# Shaping a nanobody against a YjjG nucleotidase

The target is a bacterial noncanonical pyrimidine nucleotidase of the YjjG family: MSDLKPKFIYFDLDDTLLDHKKAEQNGLKDVHRHFEEFNDISLDSLIATYHTINKGLWEEYGRGEIDRHILHRRRFEETFIELGISAALYEEAGKVYMNYYRNHWEWIAGAEEAFDRIRATYNVGIITNGFAETQWMKIKQFGFEEMVSQIVISEEIGVMKPHPKIFDHSTELVGIERSDILYVGDSLTSDVEGGKAAGWKVAWYTSNPDKKGIELADIVFNDFEELIDRIKA

The starting binder is a nanobody (VHH) of 119 residues: EVQLVESGGGLVQPGGSLRLSCAASGRVNLLNAIGWFRQAPGQEREFVALIKNFSGKTDYSDSAKGRFTISRDNAKNTVYLQMNSLKPEDTGVYFCAAIRQIRDLKIYWGQGTQVTVSS

A model of the two together, with the target as the first chain:
């Protein structure tokens, strides 16, 4: 079986190229340190509670049930209530979190070198779920505008991955056959299922693959050198 | 960032042919399309032809269809406009244009090359 030879490669941003999970946890660590109200509450409790609530809110946001401002308020308001802390602190917590979160953005280990090697051979773009302001800050900080020919942000399209409209829009921007597009991402639902439903090839970045994703993805990898070998970059 | 150098313009009789070249240098791989616009004296620049960077798909103005062909040599980063069956109304300065759009549209223009179709 021959290796893949796509004509265009789209990358997911968060937790594929940039380590969003680490930045989020470090931002929450800074929130924990900032408020004396956490003196008797463990960092692990804050992280676990925030993660559960934030995940649910993103699901509501993706269904159009709440907007970005409600999501930003409720993720700390509800987290603080669950931990027995005054919800009135939510606005300060949000500001503290965002200031620190933005200072913790880093490349995923090995991703920067791999991305540079891949874009020397292939034309590349980015598709990312998120808010336009935040994602553009990442794009500007890491210089992606000078590295890629397309950037697609879910808030600017009006729908999030895996909604077919964001993939259809991204396909139209390139104007080639769907089977000639490779999508590299970490999320089984947003990236793998979304990309395959759009008729794209998919490379799934994961250290914990499951049977469904292995059967769907064209490549499964946890080391960017394997991706490079499979696409001959 | 991107530089465009046109050549191939000149004087030609009606019904004749010319081949324009646009050599592109710099960050050419980030461009979305390269194409040609033209400007007659006292007129605004008008679209002539375009070739998309990834798909190679072409687009032509109504006046260019059937007479002009845009093509690309990727090894030389050069885009060509083959102009056949030239008419006096094709007279003007032909500009190569490189198009890049991430969020905002950015167009890089060449210096232009004169095409004159006259008896």
């Amino acid at each position: 079986m021959s290796d893949l030879k796509p004509k265009f490669i789209y990358f997911d941003l968060d937790d594929t190229l940039l380590d969003h999970k680490k930045a989020e946890q470090n931002g929450l660590k800074d929130v924990h340190r900032h408020f004396e109200e956490f003196n008797d509450i463990s960092l692990d409790s804050l992280i676990a509670t925030y993660h559960t609530i934030n995940k649910g809110l993103w699901e509501e946001y993706g269904r159009g049930e709440i907007d970005r401002h409600i999501l930003h308020r409720r993720r700390f308001e509800e987290t603080f209530i669950e931990l027995g802390i005054s919800a009135a602190l939510y606005e300060e917590a949000g500001k503290v979190y965002m200031n620190y979160y933005r200072n913790h953005w880093e490349w995923i280990a090995g991703a920067e070198e791999a991305f540079d090697r891949i874009r020397a051979t292939y034309n590349v773009g980015i598709i990312t779920n998120g808010f336009a302001e935040t994602q553009w800050m990442k794009i500007k900080q890491f210089g992606f505008e000078e590295m890629v020919s397309q950037i697609v942000i879910s808030e600017e399209i009006g729908v999030m991955k895996p909604h077919p409209k964001i993939f259809d829009h991204s396909t139209e921007l390139v104007g080639i056959e769907r089977s000639d597009i490779l999508y590299v991402g970490d999320s089984l639902t947003s990236d793998v299922e979304g990309g395959k439903a759009a008729g794209w090839k998919v490379a799934w970045y994961t250290s914990n693959p499951d049977k469904k994703g292995i059967e769907l993805a064209d490549i499964v990898f946890n080391d960017f050198e394997e991706l490079i070998d499979r696409i001959k970059a | 960032e991107v530089q465009l150098v046109e050549s191939g313009g000149g004087l030609v009789q009606p019904g004749g042919s010319l081949r324009l070249s646009c050599a592109a240098s710099g960050r050419v791989n980030l461009l979305n399309a390269i194409g040609w616009f033209r400007q007659a004296p006292g007129q605004e620049r008008e679209f002539v032809a375009l070739i998309k960077n990834f798909s190679g798909k072409t687009d032509y103005s109504d006046s260019a269809k059937g007479r002009f062909t845009i093509s690309r040599d990727n090894a030389k980063n050069t885009v060509y406009l083959q102009m056949n069956s030239l008419k006096p109304e094709d007279t003007g300065v032909y500009f190569c244009a490189a198009i890049r759009q991430i969020r905002d549209l950015k167009i890089y223009w060449g210096q232009g090359t004169q095409v004159t179709v006259s008896s």

The site includes the target's loop from Glu145 to Ser149, the following strand residues Gln150 and Ile151, and Trp136 on a helix. It extends to a patch formed by Lys7, Phe8, Arg119 to Asn123, and Val174 to Ile176. Numbering is sequential along each chain and follows no antibody scheme.

All complexes here are computer models, and all binding outcomes are predicted from them, not measured. Each round alters the working design, the best one so far.

## The CDR1 and CDR2 side

Round 1. What happens when L30I in CDR1 is combined with F54M and K57R in CDR2?

Result: The modelled interaction gets stronger, and all three substitutions enter the working design. Met54 keeps the old ring's contacts with target Phe8, Asn123 and Val174, gives up Ser149, and reaches Lys7 and Ile176. A flexible nonpolar chain may suit this largely hydrophobic patch. Ile30 stays against target Val148 and trades Glu146 for Met147, while Arg57 loses the lysine's faint touch on Gly175. Binder Asn32 also gains a hydrogen bond to the target's Ser149 backbone. This round alone cannot apportion the credit.

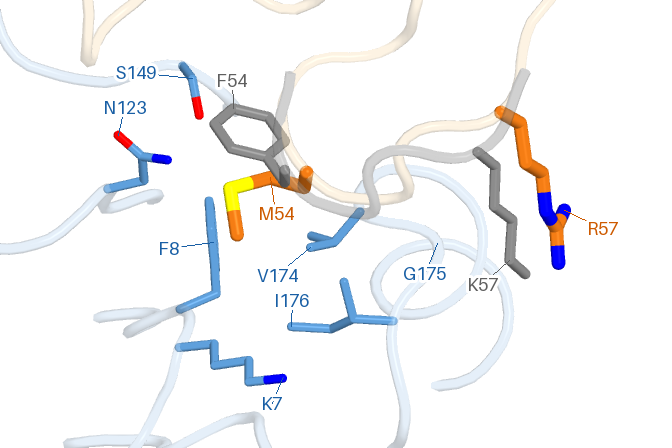
F54M and K57R near target Phe8, Val174 and Gly175, with old side chains gray, new ones orange and target residues blue. Here and below, any dashes link polar atoms that lie close in one sampled model; the discussion ignores those that don't recur across predictions.

Round 2. How does the binder fare with N29T in CDR1 and S55F in CDR2?

Result: It is far less likely to bind, by the model, and both are dropped. Asn29 hydrogen-bonds to the backbone of target Arg119 and rests against Asn123, while Ser55 lies against target Gly175. The variant cannot be placed reliably, so its contacts are unknown. Threonine may miss the hydrogen bond, or phenylalanine may crowd the target backbone.

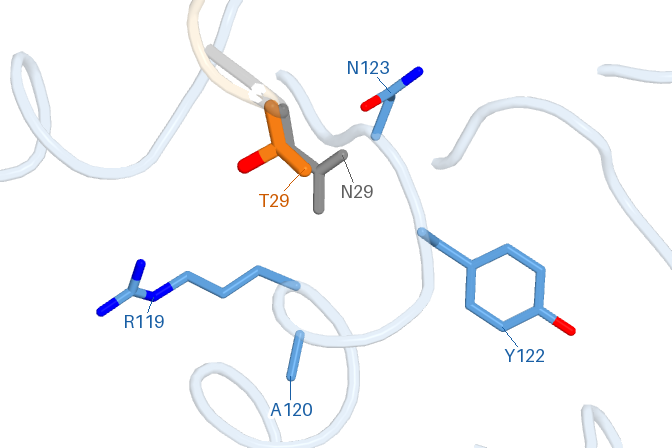
N29T beside target Arg119, Ala120, Tyr122 and Asn123.

## CDR3, from Trp136 to Glu145

Round 3. What does R103M in CDR3 do?

Result: It is expected to hurt badly, so Arg103 stays. The arginine lies against target Trp136 and forms a salt bridge with Glu156; with methionine, no dependable complex emerges. Methionine is long but lacks the flat, charged group that suits both aromatic rings and carboxylates. Which pairing matters more is not settled here.

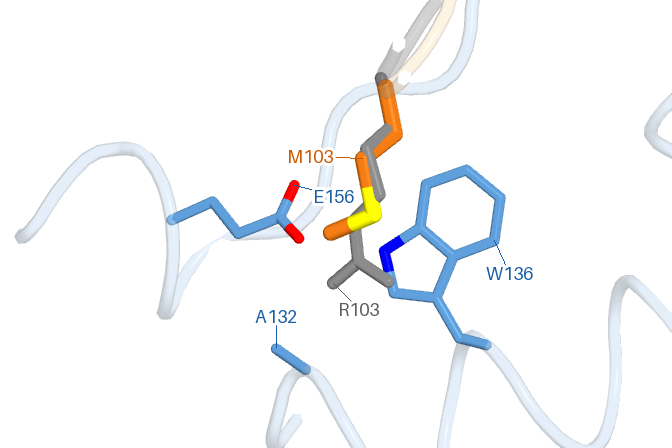
R103M with target Ala132, Trp136 and Glu156.

Round 4. What follows from R100H, in the same loop?

Result: Binding becomes more likely, by the model, and His100 is carried forward. Like the arginine, it hydrogen-bonds to the backbone of target Glu145. The gains appear elsewhere: binder Asn29 bonds to the target's Ala120 backbone, and binder Ile102 now meets Glu145. The more compact histidine may let the loops settle better.

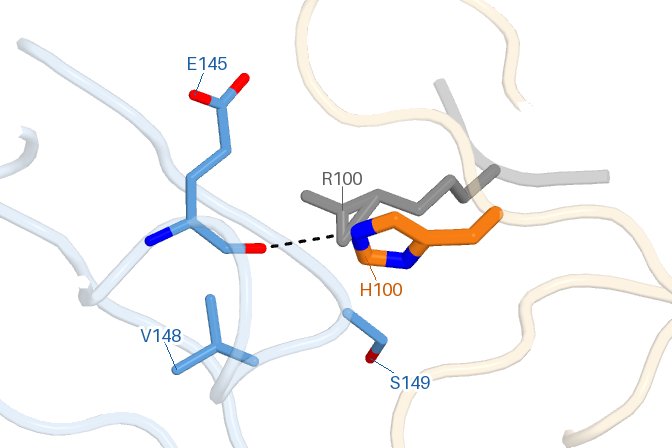
R100H with target Glu145, Val148 and Ser149.

## Around the Val174 patch

Round 5. What is the effect of S55L and R57N in CDR2, together with H100L in CDR3?

Result: The modelled interaction gets much weaker, and none is kept. In the working design, Ser55 sits against target Gly175, Arg57 grazes Glu172 and Gly175, and His100 bonds to the Glu145 backbone. The variant has no trustworthy placement. A leucine side chain cannot supply the hydrogen bond at 100 and may be too bulky at 55, but neither cause is isolated.

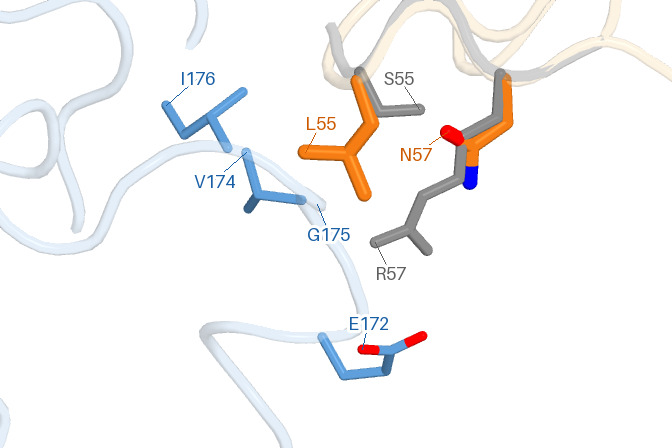
S55L and R57N, overlaid on the working design's pose, near target Glu172, Val174 and Gly175.

Round 6. What if M54F alone restores the original CDR2 phenylalanine?

Result: The reversal is expected to hurt, so Met54 remains. The ring regains target Ser149 but loses Lys7 and Ile176. Binder Asn29 also loses its bond to target Ala120, and binder Ile102 leaves Trp136. This isolates a preference for methionine, plausibly because it bends to follow a surface that a rigid ring fits less well.

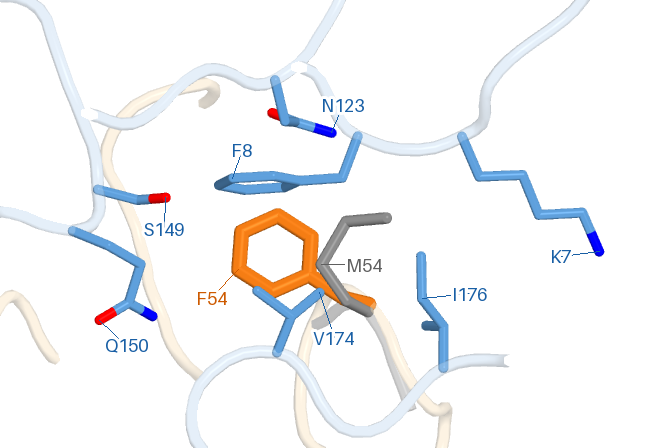
M54F among target Lys7, Phe8, Asn123, Ser149, Val174 and Ile176.

Round 7. How do the adjacent CDR2 substitutions M54Y and S55L fare?

Result: By the model, binding is far less likely, and the pair is discarded. Met54 spans the patch around target Phe8 and Val174, with Ser55 beside it at Gly175. Where the variant would sit is uncertain. Two bulkier neighbours may overcrowd this surface, though either could be responsible.

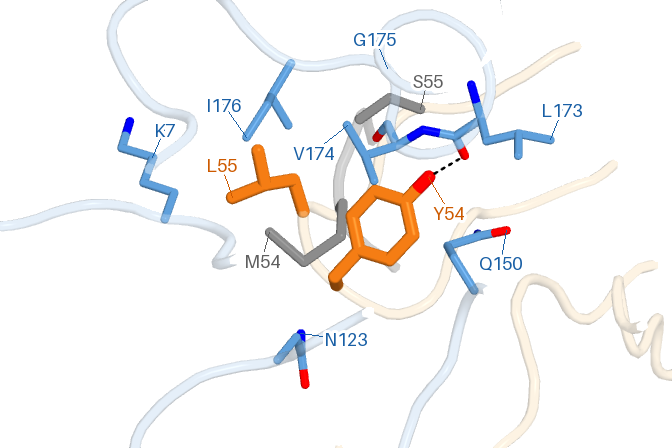
M54Y and S55L near target Lys7, Asn123, Val174 and Gly175.

## Along the Glu145 to Ile151 stretch

Round 8. What comes of R27N in CDR1 with I102V in CDR3?

Result: The modelled interaction strengthens, and both join the working design. Asn27 preserves the arginine's hydrogen bond to the backbone of target Glu146. Val102, one carbon smaller than isoleucine, still meets target Glu145 and Val148 through Ile151, but no longer Trp136. Binder Arg103 loses its salt bridge with target Glu156, so that bridge appears dispensable. These contacts do not explain the gain, and neither substitution can claim it alone.

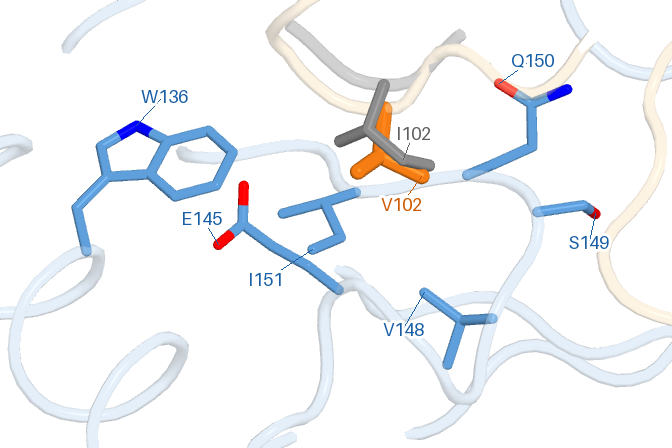
I102V with target Trp136, Glu145 and Val148 through Ile151.

Round 9. What does L31I do in CDR1?

Result: Predicted binding is about the same, and Leu31 is retained. Leucine only brushes target Ser149, and isoleucine makes no lasting contact. Moving the side chain's branch point probably matters little at so peripheral a position.

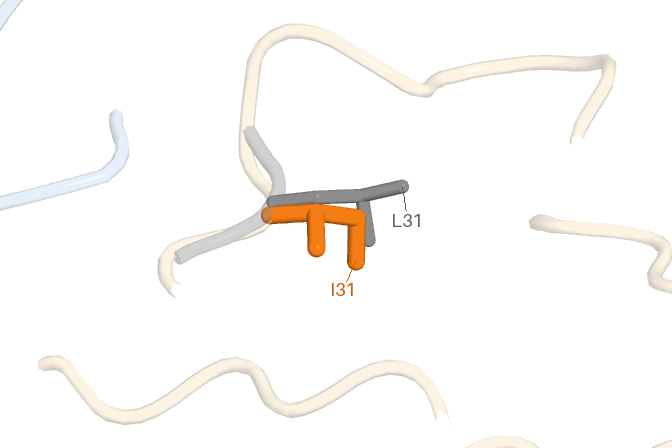
L31I, with no target residue near enough to draw.

Round 10. How does Y108Q, at the end of CDR3, affect the design?

Result: The modelled interaction weakens, so Tyr108 stays. Tyrosine just grazes target Glu146, and glutamine has no stable contact. So small a difference hardly explains the loss; the aromatic ring may instead support the shape of CDR3.

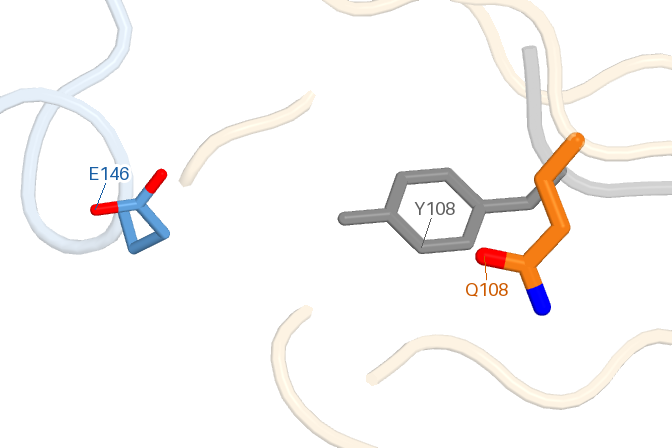
Y108Q beside target Glu146.

Round 11. What happens with Q101Y and I107V, both in CDR3?

Result: The likelihood of binding scarcely shifts in the model, and neither is adopted. Position 101 skims target Ser149 as either residue, and position 107 has no persistent contact before or after. Binder Lys106 gains a salt bridge with target Glu146, but binder Glu1 brings a like charge near that same residue. The two effects might offset each other.

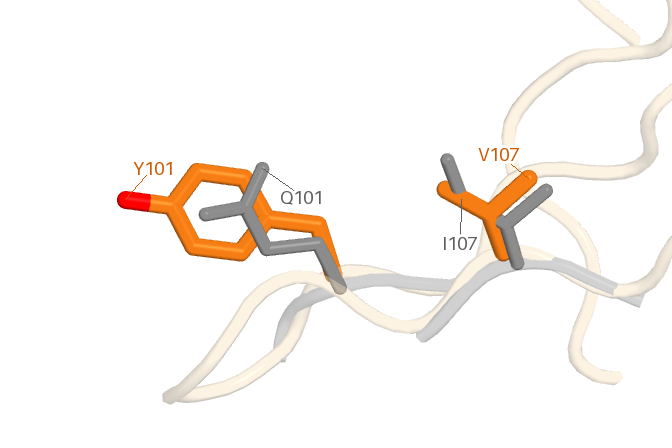
Q101Y and I107V, with no target residue close enough to show.

Round 12. And what does Q101Y do by itself?

Result: Again it is expected neither to help nor to hurt, so Gln101 remains. The light touch on target Ser149 persists, and binder Lys106 bridges to target Glu146, now without the approach of Glu1. Repulsion is therefore unlikely to have hidden a benefit in round 11; the bridge seems to add little.

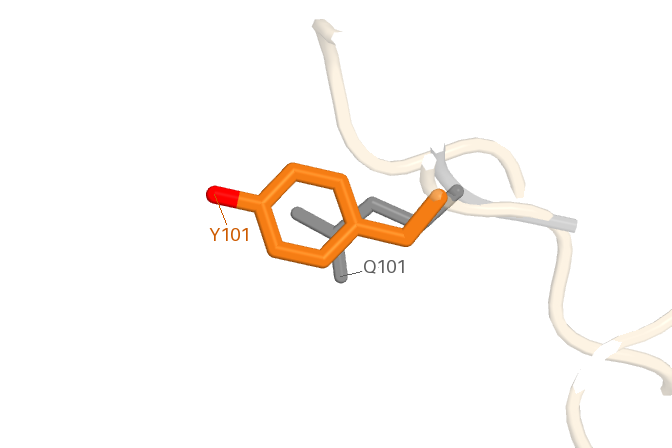
Q101Y, with no target residue within drawing range.

Round 13. What results from one substitution in each CDR: N32S, M54A and V102Y?

Result: The set is expected to hurt greatly and is left behind. Asn32 bonds to the target's Ser149 backbone, Met54 covers the Phe8 patch, and Val102 nestles against the stretch leading to Ile151. No reliable arrangement is found for the variant. Serine may fall short, alanine may leave a gap, and tyrosine may not fit, but these possibilities cannot be separated.

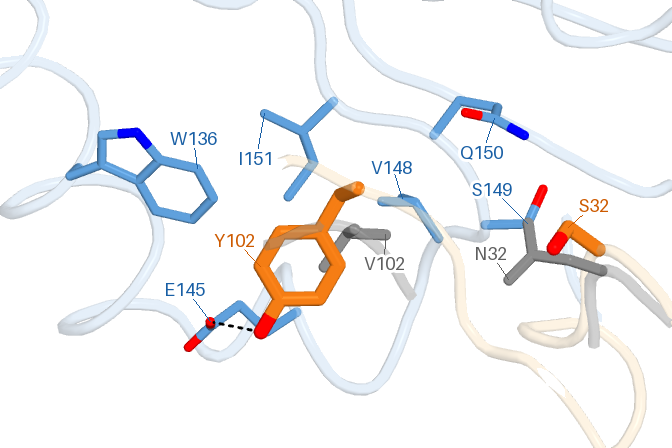
V102Y and N32S near target Trp136, Glu145, Ser149 and Ile151.

Round 14. How does M54S in CDR2 play out alongside V102T and Y108F in CDR3?

Result: The variant is less likely to bind, by the model, and the working design stands. Of methionine's target partners, Ser54 retains only Val174. Thr102 hydrogen-bonds to target Glu145 and keeps Ser149 through Ile151, but loses Val148. Phe108 lacks tyrosine's slight contact with target Glu146. Binder Arg103 regains its bridge to Glu156, which suggests that the added polar contacts do not repay the lost packing.

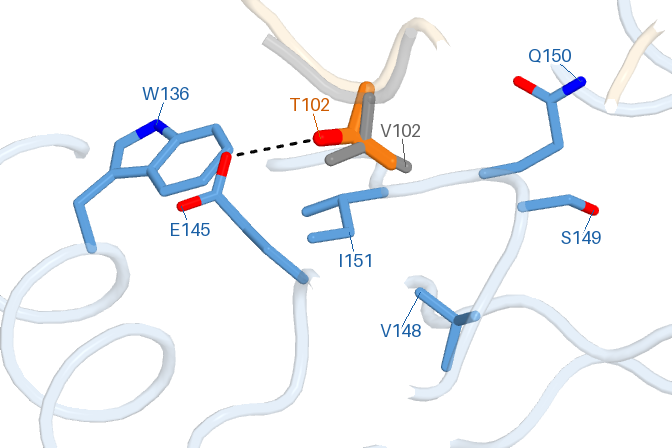
V102T with target Glu145 and Val148 through Ile151.

Round 15. What do R103S and Y108Q do together in CDR3?

Result: The modelled interaction becomes far weaker, and both are rejected. Arg103 rests on target Trp136 and Tyr108 brushes Glu146, but the variant's placement is too uncertain to give new contacts. Y108Q alone costs less in round 10, so R103S probably adds to the damage, perhaps by removing the contact with tryptophan.

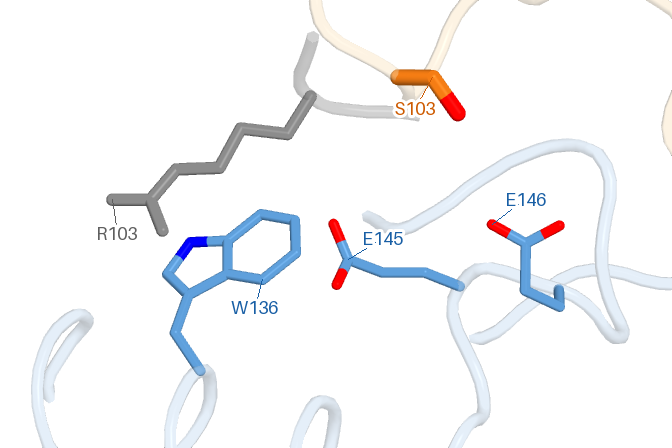
R103S, overlaid on the working design's pose, with target Trp136, Glu145 and Glu146.

## The whole interface

The best design comes from round 8 and carries R27N, L30I, F54M, K57R, R100H and I102V. Its interface is confidently modelled, and it is predicted to be far more likely to bind than the start.

Its sequence is: EVQLVESGGGLVQPGGSLRLSCAASGNVNILNAIGWFRQAPGQEREFVALIKNMSGRTDYSDSAKGRFTISRDNAKNTVYLQMNSLKPEDTGVYFCAAIHQVRDLKIYWGQGTQVTVSS

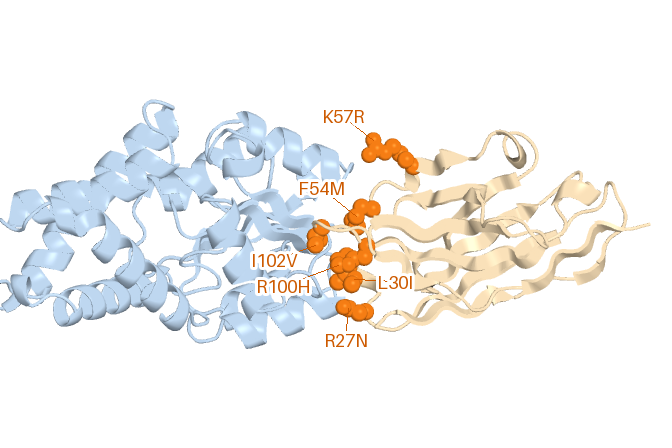
The final complex, with the target pale blue, the binder pale orange and substituted side chains as orange spheres.

The predictions favor moderately sized nonpolar side chains on the binder: flexible Met54 across the target's Phe8 and Val174 patch, Ile30 against Met147 and Val148, and Val102 along Val148 to Ile151. Of these, only methionine is supported by a single-substitution comparison. They also favor hydrogen bonds to the target backbone, from binder Asn27 to Glu146, Asn29 to Arg119 and Ala120, Asn32 to Ser149, and His100 to Glu145 and Val148.

The binder is expected to do best keeping Arg103 against target Trp136, tyrosine at 108 and a small serine at 55. Rings or very short side chains at 54, and bulky ones at 55 or 102, look worth avoiding, although most of that evidence comes from combined substitutions. Extra salt bridges to target Glu146 or Glu156 show no clear predicted benefit.